A binder for the DNA/RNA-binding protein Alba faces a chemically mixed surface. At this site, methionine and leucine side chains lie along a helix, with glutamine, lysine, arginine and aspartate close by. Covering the greasy groups can be favorable, but any polar neighbor that loses its water along the way needs another partner.

The target sequence was: MAQAIPDVTENANKPNTQQKPKDRDNFIYIGKKPTMSYVLAVMTQIQGGATDLHIKARGKNISRAVDVAEVVRNRFAQDMSRRISIDTETVEDKAKNKLNVSTIDIRLTK

The starting design, a 71-residue minibinder, was: GLSLAELERLFRRVLAGFARHVARSEAQLDAVPDGSPAARAIHERDTRRSDEYVDEYGALIRMIKRAEAAQ

Folding the sequences together gives this model.
Amino acid sequence: MAQAIPDVTENANKPNTQQKPKDRDNFIYIGKKPTMSYVLAVMTQIQGGATDLHIKARGKNISRAVDVAEVVRNRFAQDMSRRISIDTETVEDKAKNKLNVSTIDIRLTK
Amino acid sequence: GLSLAELERLFRRVLAGFARHVARSEAQLDAVPDGSPAARAIHERDTRRSDEYVDEYGALIRMIKRAEAAQ
Repeated sequence: MAQAIPDVTENANKPNTQQKPKDRDNFIYIGKKPTMSYVLAVMTQIQGGATDLHIKARGKNISRAVDVAEVVRNRFAQDMSRRISIDTETVEDKAKNKLNVSTIDIRLTK
Repeated sequence: GLSLAELERLFRRVLAGFARHVARSEAQLDAVPDGSPAARAIHERDTRRSDEYVDEYGALIRMIKRAEAAQ
């Protein structure tokens, strides 16, 4: 980690409602965009000096998150370690129904 | 051989081309339903077309790291 930037000084205290969600600099959320859009975003962060980042996804996007992480590690950042966490999140649809979805967090660090 | 400054300039140019390619794919995906056959075709084409950029990008990163280590 070339320079520790204290953008996120709060740890597990999620209600830092004033400012920043924890999804700013080092979190990349995978959605419907092309896999290579996310690869480019991750590489841009790494070239900008990031040494600790999270590739996160829910449900059907989990497969794309794995693809992104593996392209980045295998093709561009072979010096970064990978840790994977899986979990369940409860989300609410427009009709206020609660649904459980699987989640992944792929953390790349050097 | 190229200097470090020349390599970095070339790297930025390749990166800009990659970014433009990706932006076009995103615009095409926005125009079709998620999960449709058209969306799948766009994803497949994007991956295939991106291989050249990925190879150039990786090669340039390796050249830049080598040039930096020599200084």

Two binder helices lay across the site, reaching from the target's K32 and P34 to its Q47 and F76. All structures here were computed rather than measured, as was every verdict on whether a mutation strengthened binding, weakened it or left it alone. Each variant was built on the running best and compared with it.

The first variant carried I61F, in the binder's second helix, where isoleucine rested against the target's Q47. It ranked about level with the start and was set aside. The phenylalanine reached target residues I46 and F76 as well as Q47, but touching more surface brought no evident gain in predicted binding.

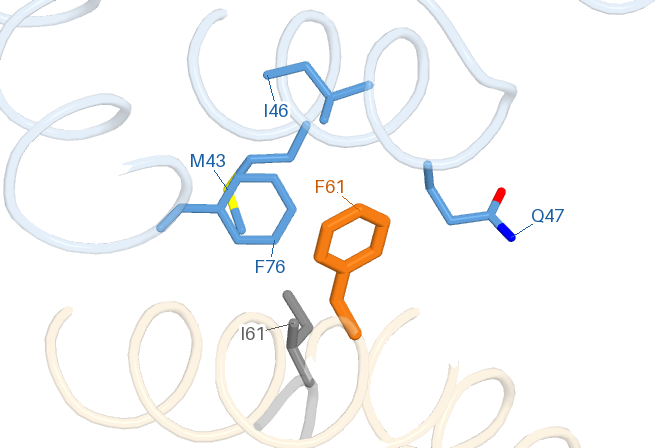
I61F, with the old side chain in gray, the new one in orange, and target residues M43, I46, Q47 and F76 in blue. Here and below, any dashes link polar atoms that lie close in one sampled model; the text counts only contacts that most of the models share.

One turn earlier in that helix, Y57V replaced a tyrosine that lay against the target's M43. This variant ranked lower, and it could not be placed on the target with confidence. Valine was probably too short to fill the ring's space, and its branched shape is also less suited to a helix.

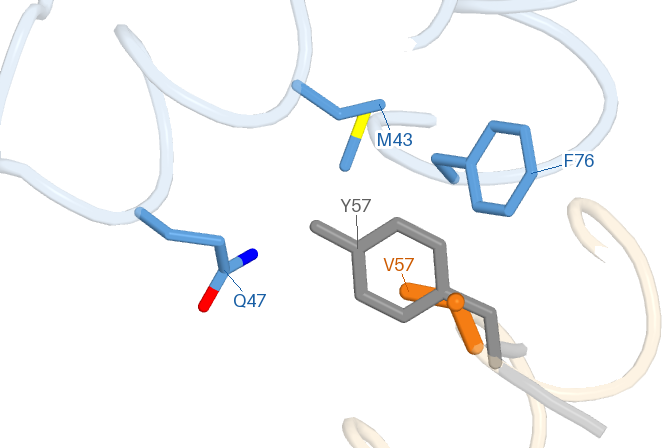
Y57V laid onto the earlier design's pose, near target residues M43, Q47 and F76.

H43F changed a binder histidine that only grazed the target's K32, K33, P34 and R64. It ranked below the start. No reliable bound arrangement emerged, so the cause was unclear, though a wholly nonpolar ring may have been a poor match for such charged surroundings.

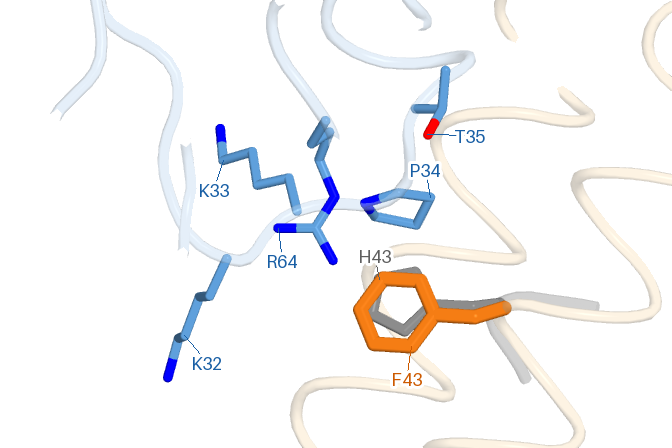
H43F beside target residues K32, K33, P34 and R64.

The next variant paired F11Q, in the first helix, with I61F. Both original residues leaned on the target's Q47. The pair ranked far higher and became the running best. Binder Q11 hydrogen-bonded to Q47, while F61 settled against the target's F76, A77 and D79. The binder's L15 also gained contact with target M43 and Q47, and its A19 with target L40. Since I61F alone had made little difference, the gain apparently needed F11Q, either by itself or in combination. Removing the ring at position 11 may have let the first helix seat better.

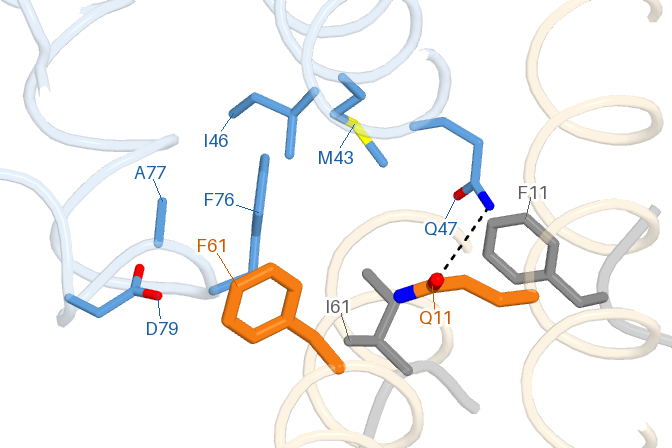
F11Q and I61F with target residues including M43, Q47, F76 and D79.

With both mutations carried forward, R62H altered a second-helix arginine that hydrogen-bonded to the backbone of the target's R75. The ranking hardly moved, and arginine stayed. Histidine made only glancing contact with target R75 and Q78, suggesting that the backbone bond contributed little.

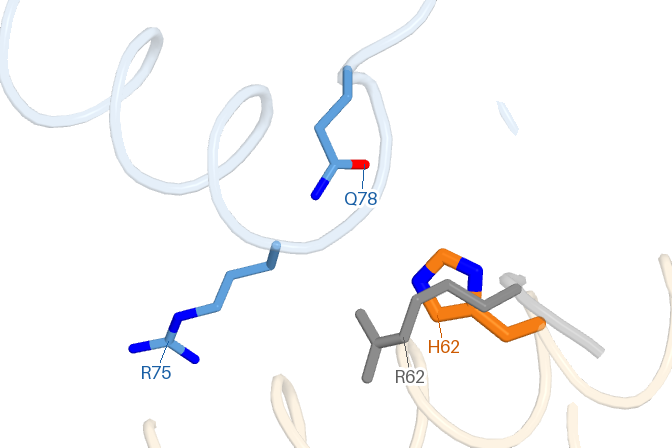
R62H next to target residues R75 and Q78.

L15Q and E26A came together in the first helix. The leucine had touched the target's M43 and Q47, while the glutamate touched its K33 and hydrogen-bonded to its S37. This variant ranked on a par with the running best and was not kept. Q15 found a hydrogen bond to target T44, and A26 met target P34. New contacts may have offset lost ones, although the two mutations' effects could not be separated.

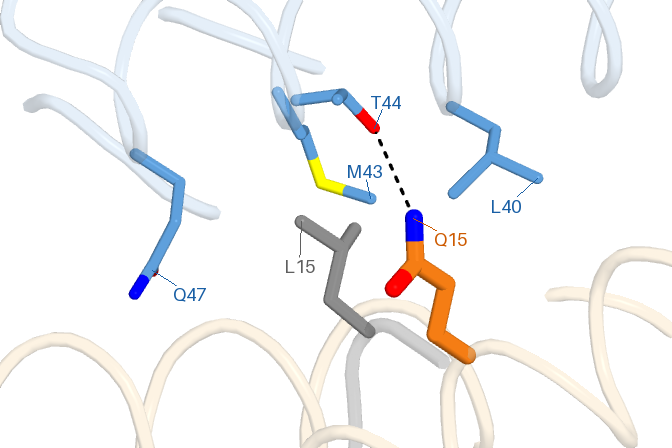
L15Q among target residues L40, M43, T44 and Q47.

Y57F removed the hydroxyl from a binder tyrosine that now lay against the target's M43 and F76 and hydrogen-bonded to its Q47. The rank was essentially unchanged, so tyrosine remained. Phenylalanine touched all three residues, though neither it nor binder Q11 hydrogen-bonded to Q47. Set beside the valine result, this suggested that the ring mattered more than the hydroxyl.

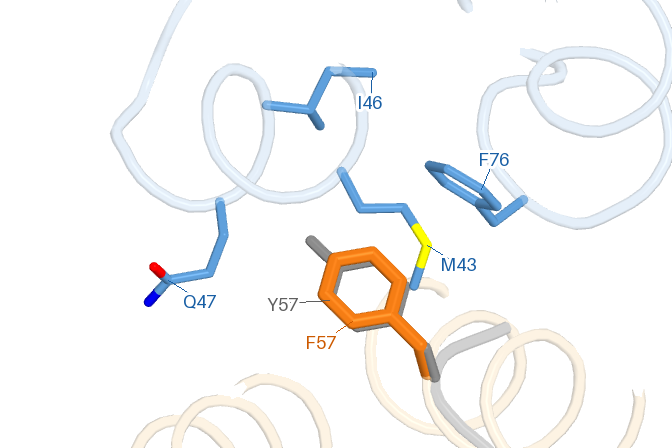
Y57F with target residues M43, I46, Q47 and F76.

E26Y put an aromatic ring in place of the binder glutamate that met the target's K33 and S37. It ranked lower. Tyrosine kept a hydrogen bond to S37 and lay against target K33 and P34, while binder Q11 lost its bond to target Q47. Alanine had been tolerated here alongside L15Q, so added bulk seemed a likelier cause than lost charge alone.

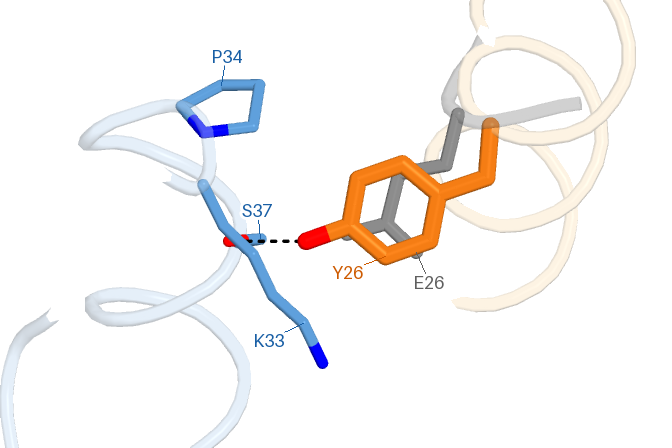
E26Y beside target residues K33, P34 and S37.

In the second helix, D46M replaced an aspartate that scarcely reached the target's P34 and M36. The variant ranked far higher and took over as the running best. Methionine packed against P34, plausibly supplying a flexible, nonpolar partner for the proline ring where a carboxylate had been costly to shield from water. The hydrogen bond from binder Q11 to target Q47 disappeared here too, so a high rank did not require it.

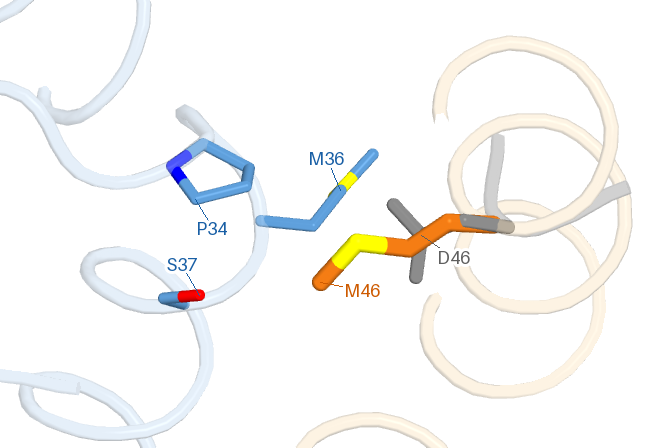
D46M near target residues P34, M36 and S37.

On that background, E26F was combined with Y57F. The glutamate had hydrogen-bonded to the target's S37, and the tyrosine had touched its M43, Q47 and F76, with a hydrogen bond to Q47. Together they ranked far lower. F57 kept the same neighbors and F26 lay against target K33, P34 and S37, but both hydrogen bonds were gone. Because Y57F had been neutral earlier, suspicion fell mainly on the ring at position 26, though E26F was never tested alone.

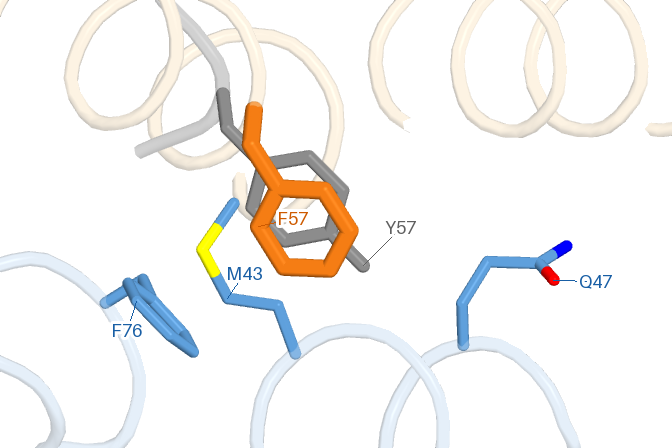
Y57F among target residues M43, Q47 and F76.

Another pair, E26K and K65N, changed the glutamate bonded to the target's S37 and a second-helix lysine that formed a salt bridge with the target's D79 while sitting near its K110. The result ranked far below the running best, with no dependable model of the complex. A lysine at position 26 might have been repelled by target K33, and losing the salt bridge might also have hurt.

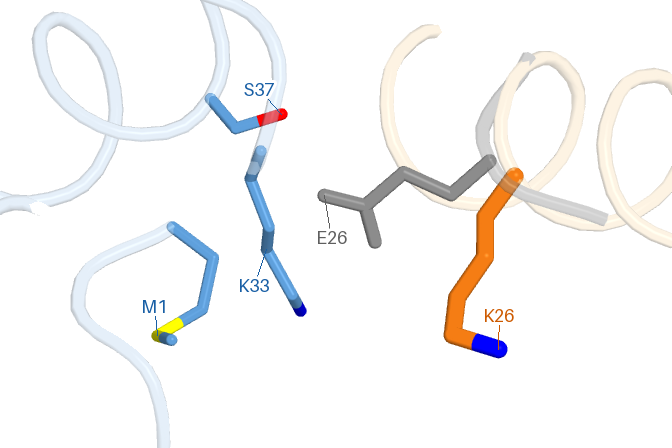
E26K laid onto the earlier design's pose, with target residues M1, K33 and S37.

V22L enlarged a first-helix side chain that nestled against the target's S37 and L40. This variant ranked lower. Leucine touched target M36 and L40 instead, and the binder's H43 lost contact with target P34. Even one extra carbon may have been enough to nudge the helices out of a snug fit.

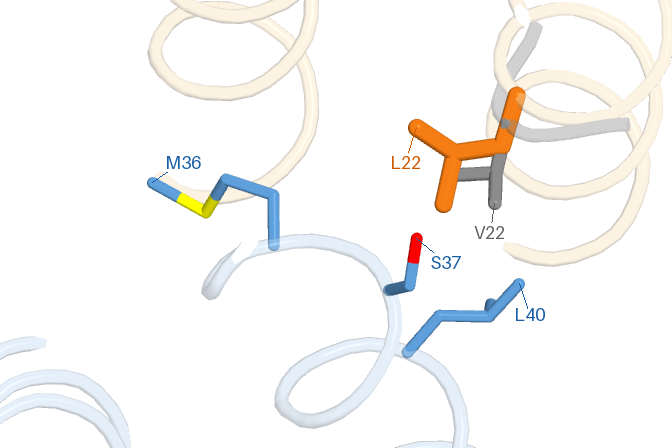
V22L with target residues M36, S37 and L40.

D51F replaced a second-helix aspartate that held the target's R75 through a salt bridge and a backbone hydrogen bond. It ranked higher and became the running best. The ring lay against target M36, V71 and R75. Arginine offers a hydrocarbon stem as well as a charge, and covering it along with two nonpolar neighbors probably outweighed the lost ion pair, especially as binder D55 still paired with R75.

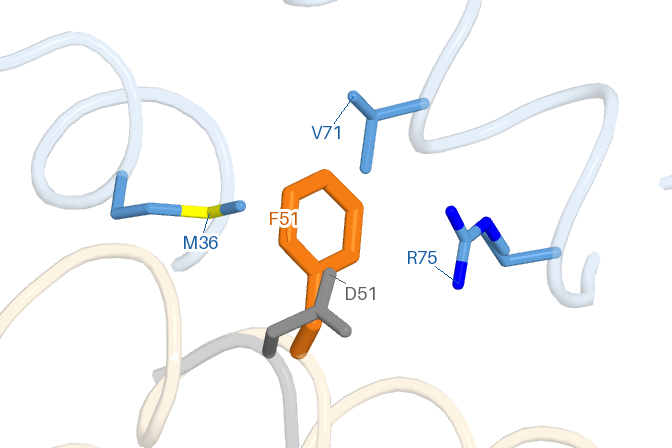
D51F beside target residues M36, V71 and R75.

M46L then exchanged the binder methionine resting on the target's P34. The two designs ranked about equally, and methionine was retained. Leucine touched the same proline, which suggested that nonpolar contact counted for more here than the exact shape of the side chain.

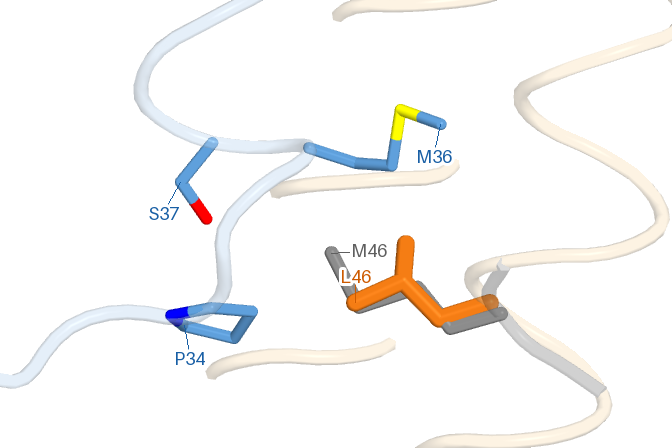
M46L near target residues P34, M36 and S37.

L15R introduced a charge where the binder's leucine met the target's M43 and Q47. It ranked far lower, and its position on the target was left uncertain. Neutral glutamine had been accommodated here in company with E26A, so arginine's charge or length was a more likely problem than polarity as such.

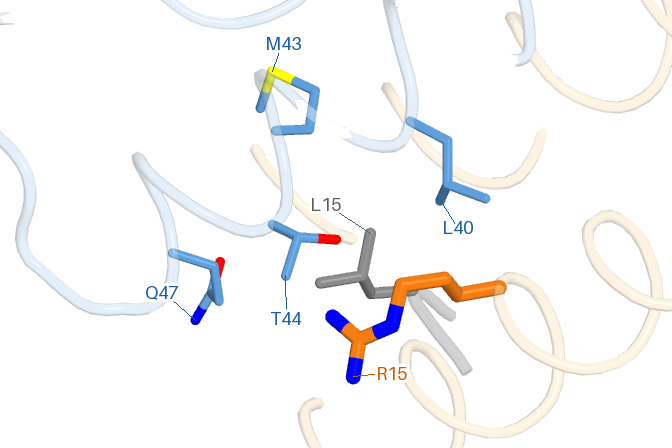
L15R with target residues L40, M43, T44 and Q47.

L15I and Y57K changed two binder residues that both touched the target's M43 and Q47, with the tyrosine also reaching its F76. This combination ranked far lower and yielded no trustworthy bound structure. Trading the ring for a charge beside M43 was a plausible cause, in keeping with Y57V, but isoleucine's different branching could have contributed.

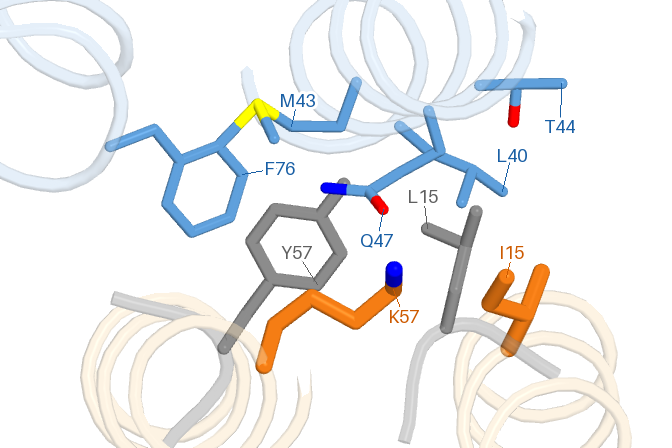
L15I and Y57K among target residues L40, M43, T44, Q47 and F76.

The best design overall carried F11Q, D46M, D51F and I61F. It ranked far higher than the start, and its interface was predicted with confidence.

Its sequence was: GLSLAELERLQRRVLAGFARHVARSEAQLDAVPDGSPAARAIHERMTRRSFEYVDEYGALFRMIKRAEAAQ

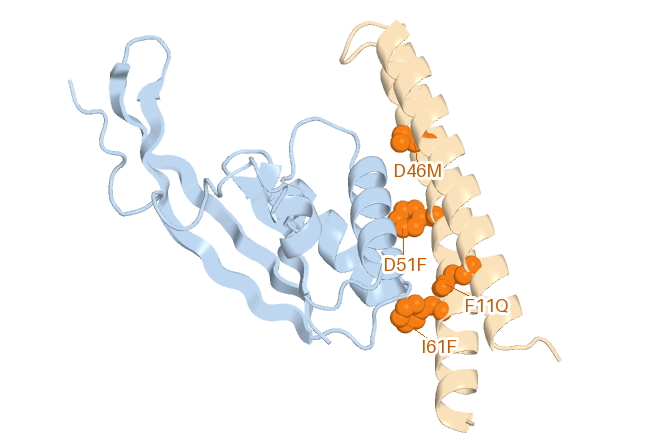
The whole final complex, with the target in pale blue, the binder in pale orange and the side chains that differ from the start as orange spheres.

Against this site, the predictions favored a nonpolar center, with binder L15, F18, A19 and a compact V22 covering the target's M36, L40 and M43. On the second helix, they favored an aromatic ring at 57 against target M43 and F76, methionine or leucine at 46 against target P34, and phenylalanine at 51 against target M36, V71 and R75. Glutamine at 11 and phenylalanine at 61 were favored as a pair.

Polar contacts bordered that center in the model, joining binder E26, D55 and K65 to target S37, R75 and D79, respectively. The predictions argued against losing the ring at binder position 57, placing arginine at 15, leucine at 22 or phenylalanine at 43, and putting an aromatic ring, or possibly a positive charge, at 26.